Designing a minibinder against ferric uptake regulation protein

The target is bacterial ferric uptake regulation protein: MKSFKKMLVDKGISPSMQRIKILEYLSKNRIHPTADDVYRALVKEIPTLSKTTVYNTLKAFTNKGILTALSVFENEVRYEYEQQPHIHFKCLKCGRIYDINEKYDYLNDKYIAGHKVIEHHVNLKGICKNCLEKEKEDE

The starting binder is: GIKRYEPELIIEPDDPDDPDRWQVEIDIFLYYDDDDDPDELISFVFVARKSELPLVRFLFSLL

All structures and binding outcomes here are computed predictions, and none has been measured.

1. The first candidate makes E12->K and S43->T, in the binder's first and third strands. The starting design, our initial reference, has no reliable pose, so neither old residue has assignable contacts. The result is a predicted loss. The candidate cannot be placed either, leaving no structural explanation.

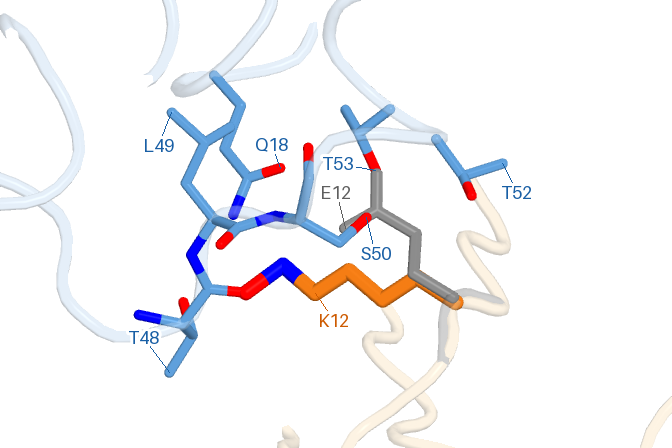
E12->K near target Q18, T48, S50 and T52, with the old binder laid onto the new pose, the old side chain gray, the new one orange and target residues blue. Only one of the repeated predictions is pictured each time, with dashes for its possible hydrogen bonds; the text counts only contacts that most of the models share.

2. Q23->A and E25->Y replace two polar residues of the second strand, neither with known partners. Predicted binding falls. The pose remains uncertain, so I can only suspect that the original hydrogen-bonding groups are useful.

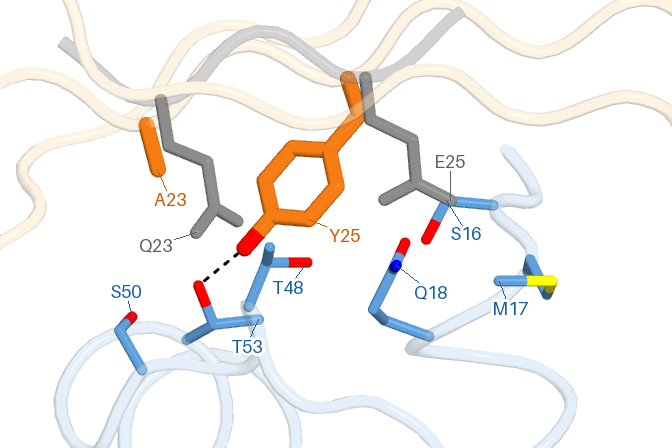
E25->Y and Q23->A, with target S16, M17, Q18, T48 and T53.

3. Farther along that strand, where contacts are equally undefined, D27->N removes a charge and F29->Y adds a hydroxyl. This too is a predicted loss, with no dependable pose to explain it.

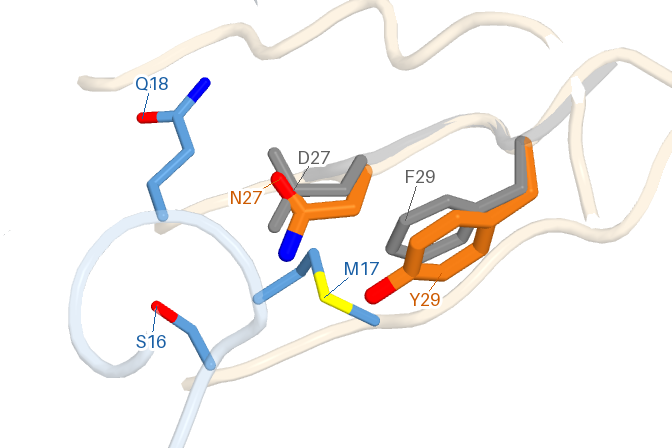
F29->Y and D27->N beside target S16, M17 and Q18, with the old binder laid onto the new pose.

4. F29->E and V45->T make two hydrophobic positions on the second and third strands polar, again without known partners. The pair brings a predicted loss. Removing nonpolar surface may be the cost, but the placement is too uncertain to tell.

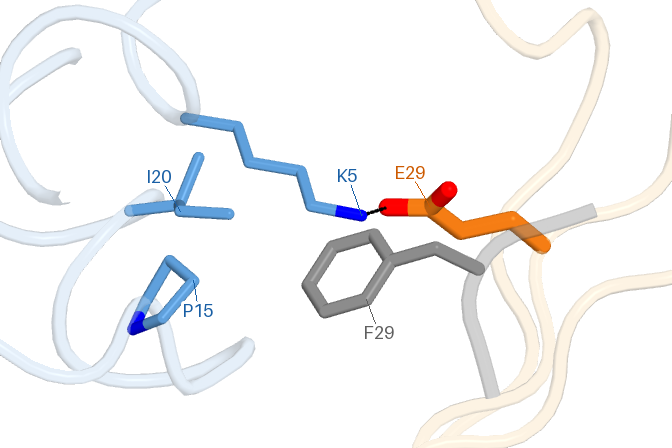
F29->E, with target K5, P15 and I20.

5. P13->L, in the first strand, and P16->F, in the following loop, replace two prolines whose contacts are undefined. The outcome is a predicted gain, and this candidate becomes the reference. The binder now has a credible pose, although its L13 and F16 only graze target T52. Such light contact hardly explains the gain. Replacing proline frees the backbone and restores an amide hydrogen, which may let this segment settle against the target.

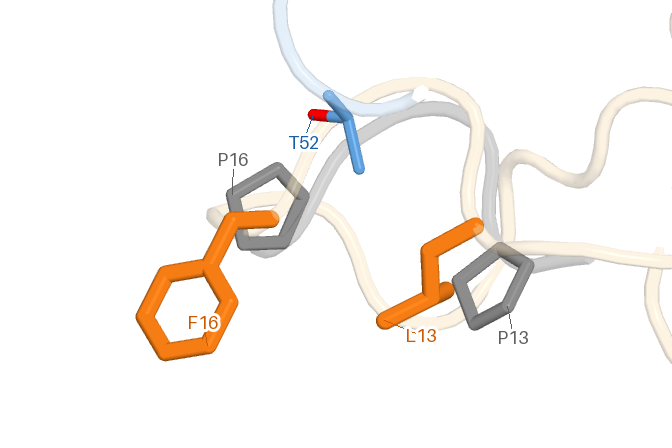
P16->F and P13->L near target T52.

6. The next mutations are E8->T and D14->A. In the reference, binder E8 rests against target P15, and binder D14 makes a backbone hydrogen bond to target T52. Together they give a predicted loss, and the pose becomes unreliable. Threonine may offer too little reach at position 8, or the loop may need aspartate to hold its shape.

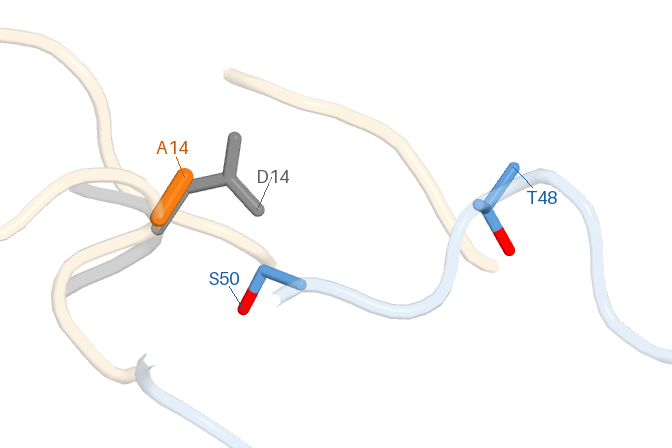
D14->A, with target T48 and S50.

7. I10->D and F29->Y alter two packing residues: binder I10 lies against target R19, and binder F29 against target K5, P15 and I20. Modelled binding weakens, and no trustworthy pose remains. An acid beside arginine looks attractive, but the long arginine side chain also offers a packing surface that may suit a nonpolar partner better. The tyrosine hydroxyl could also be unwelcome in its largely nonpolar patch.

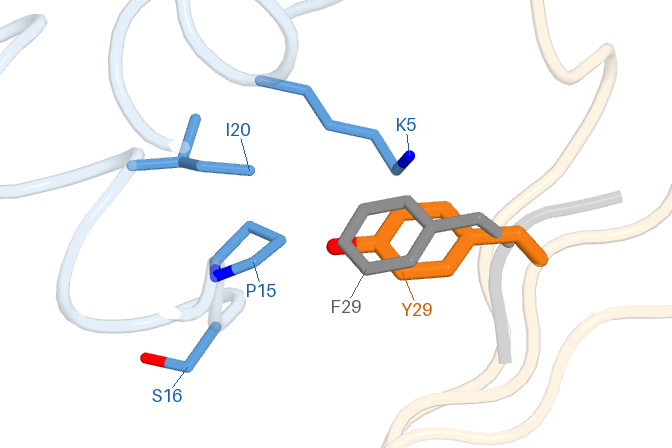
F29->Y among target K5, P15, S16 and I20.

8. This candidate combines E8->M, Q23->Y and D27->F. Binder E8 contacts target P15, while binder Q23 hydrogen-bonds to target Q18, T53 and the T48 backbone. Binder D27 sits against target S16 and M17, bonding to the latter's backbone. The predicted loss is large, and the binder can no longer be placed reliably. Bulky rings at 23 and 27 probably disrupt the polar contacts, though no mutation is tested alone.

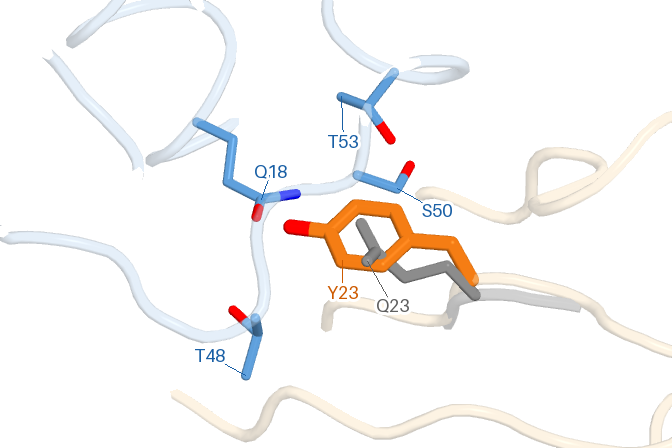
Q23->Y laid onto the reference pose, with target Q18, T48, S50 and T53.

9. F16->P restores a proline where the binder only brushes target T52, and E52->L changes a binder helix residue with no persistent target contact. Predicted binding is essentially unchanged, so the reference stays. The proline brushes T52 in turn, and the leucine finds no steady partner. Phenylalanine at 16 therefore seems dispensable in this background.

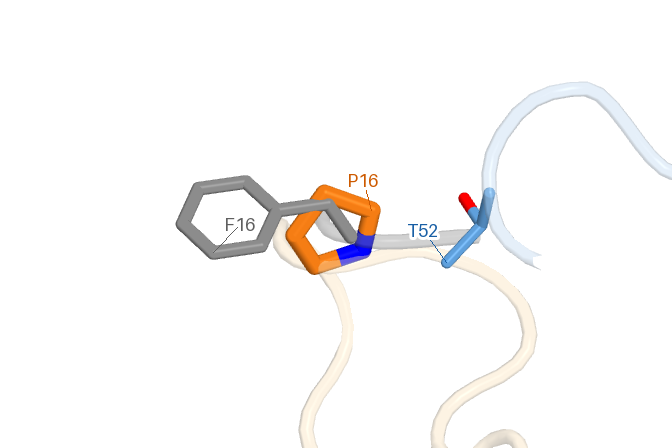
F16->P beside target T52.

10. D27->S shrinks the binder residue lying against target S16 and M17, and D37->E lengthens a loop residue resting on target K2. A large predicted gain follows, and both mutations enter the reference. Binder S27 keeps the packing on target S16 and the hydrogen bond to the M17 backbone, while binder E37 only skims target S3. Elsewhere, binder F16 now lies against target Y55. A small neutral hydroxyl may fit position 27 better than a carboxylate, which is costly to strip of water, but the two mutations share the credit.

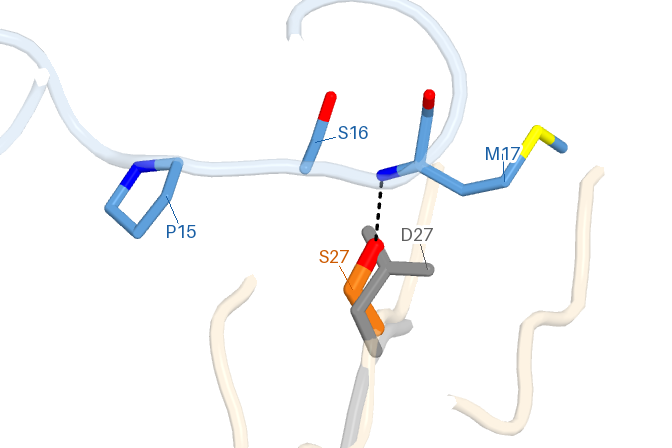
D27->S, with target P15, S16 and M17.

11. E8->W, I10->V and S27->T change the binder residues that meet target P15, R19 and the S16–M17 segment, respectively. They yield a predicted gain and are all carried into the new reference. Binder W8 spreads across target V9, S14 and P15, while binder V10 and T27 preserve their predecessors' contacts. The broad indole ring is a plausible source of the gain, although threonine's preference for strands could also help.

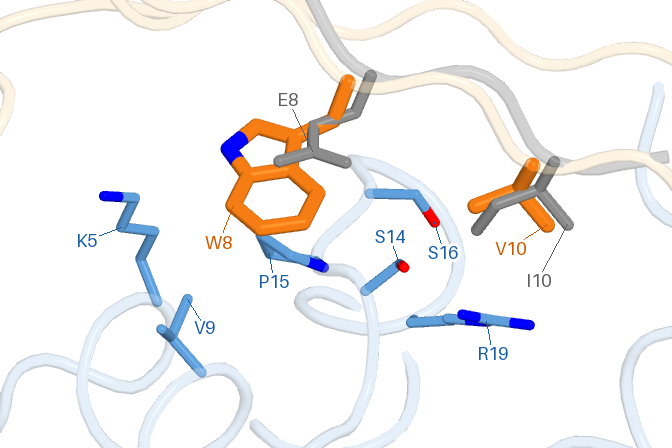
I10->V and E8->W, with target V9, S14, P15 and R19.

12. E25->P and F29->L both fall in the second strand. Binder E25 packs against and hydrogen-bonds to target S16 and Q18, and also bonds to the backbone of M17 and Q18. Binder F29 covers target K5, P15 and I20. The candidate suffers a large predicted loss and has no reliable pose. Proline cannot supply glutamate's hydrogen bonds and probably distorts the strand, while leucine may cover its patch less fully than a ring.

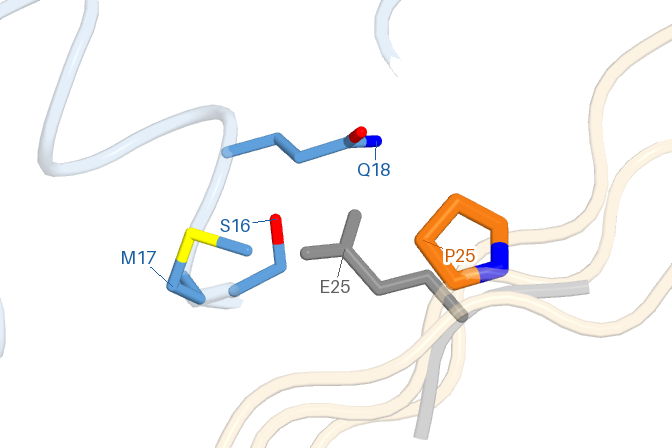
E25->P laid onto the reference pose, beside target S16, M17 and Q18.

13. Here the mutations are L13->R, D14->L and E25->D. Binder L13 grazes target T52, binder D14 makes a backbone hydrogen bond to it, and binder E25 engages target S16 through Q18. Predicted binding drops sharply. Positions 13 and 14 keep their contacts, but D25 loses the hydrogen bonds and scarcely reaches that segment. Binder F16 also loses its packing against target N56, and binder Q23 its bond to the target T48 backbone. Since aspartate keeps the charge but is one methylene shorter, I suspect that reach matters at 25.

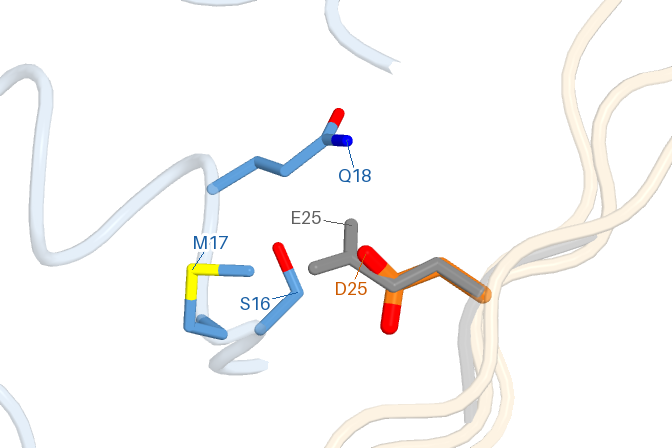
E25->D, with target S16, M17 and Q18.

14. D15->I changes a binder loop residue in light contact with target T52. It comes with E25->D and F29->I, at the positions facing the target's S16–Q18 segment and its K5, P15 and I20 patch. The predicted loss is again large. With the pose now uncertain, I can only infer that the shorter acid contributes, perhaps compounded by losing the ring at 29.

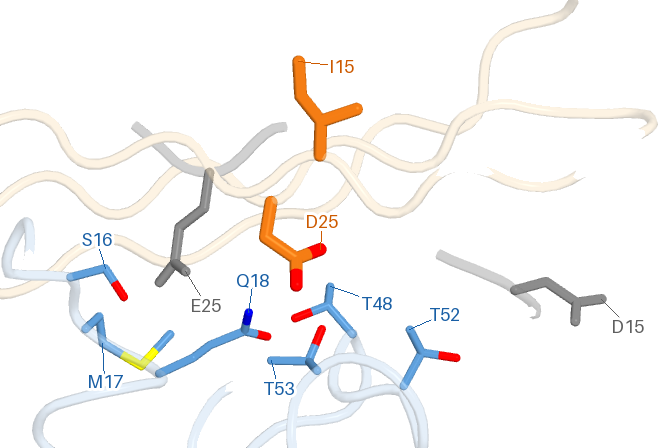
E25->D and D15->I laid onto the reference pose, with target S16, M17, Q18 and T52.

15. W8->Y, V10->T and F16->E all change packing residues. Binder W8 covers target V9, S14 and P15, binder V10 meets target R19, and binder F16 lies on target T52, Y55 and N56. The result is a large predicted loss. The tyrosine contacts target K5 and P15 but gives up V9 and S14, the threonine only brushes target S14, S16 and R19, and the glutamate just grazes target T52. Making these side chains smaller or more polar appears to loosen the packing at several sites at once.

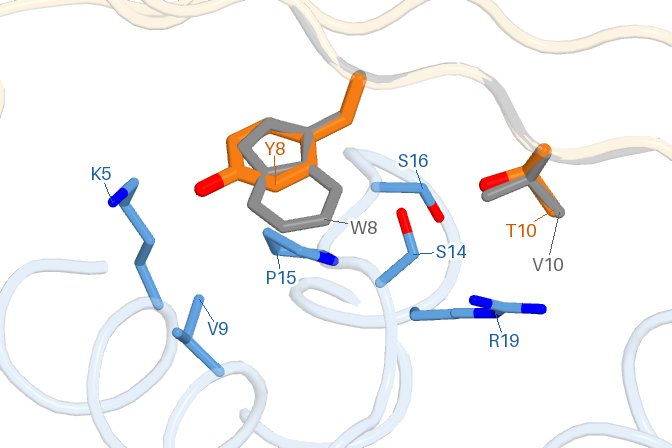
W8->Y and V10->T, with target K5, V9, S14, P15 and R19.

16. This candidate carries D15->S, Q23->R and E37->V. Binder D15 skims target T52, binder Q23 bridges target Q18, T53 and the T48 backbone, and binder E37, in this reference, packs against and hydrogen-bonds to target S3. Computed binding falls steeply. Serine keeps the light contact, and arginine retains the bonds to target T48 and T53 but loses Q18. Valine gives up target S3 and only brushes M1. The bonds from binder E25 to target Q18 and from binder Y31 to target K5 also disappear, suggesting that the disturbance spreads to neighboring polar contacts.

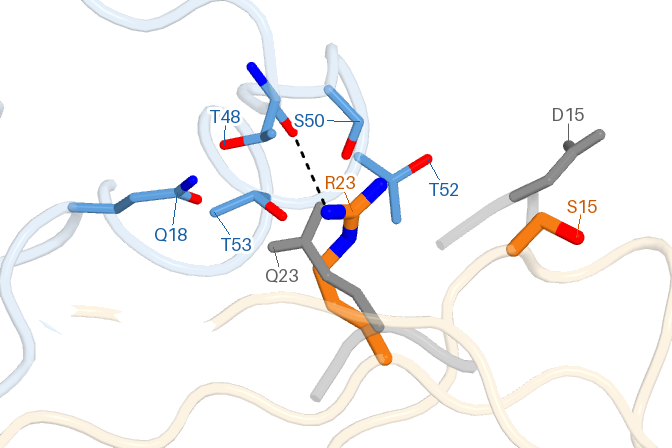
Q23->R and D15->S, with target Q18, T48, T52 and T53.

The best design is candidate 11, a large predicted gain over the start with a confidently modelled interface. Relative to the start, it carries E8->W, I10->V, P13->L, P16->F, D27->T and D37->E.

Its sequence is: GIKRYEPWLVIELDDFDDPDRWQVEITIFLYYDDDDEPDELISFVFVARKSELPLVRFLFSLL

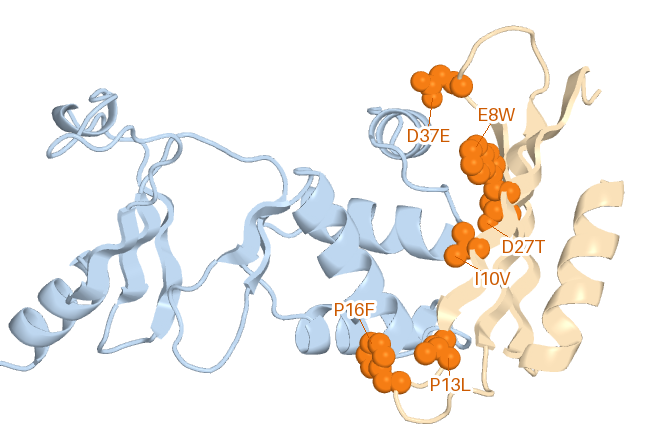
The whole final complex, with the target pale blue, the binder pale orange and side chains that differ from the start as orange spheres.

The predictions favor a binder whose second strand presents a closely fitted row of polar side chains. Glutamine at 23 links target Q18, T48 and T53, and glutamate at 25 has the length to hydrogen-bond along target S16 through Q18. A small hydroxyl residue at 27, serine or threonine, sits against target S16 and bonds to the M17 backbone.

Around that row, they favor nonpolar packing: tryptophan at 8 over target V9, S14 and P15, valine or isoleucine at 10 against target R19, and phenylalanine at 29 on target K5, P15 and I20. Phenylalanine at 16 seems useful once it reaches target Y55 and N56. In the final model, binder E6 and E12 add salt bridges to target K5 and R19, respectively, and binder Y31 and E37 hydrogen-bond to target K5 and S3. On the third strand, binder L41 and S43 rest on target M17, and binder V45 on target T48.

The predictions disfavor bulky replacements at binder positions 23 and 27, a shorter acid or proline at 25, polar residues at 10, and every replacement tried for F29. Because the mutations always come in groups, each of these preferences is an inference from combined changes.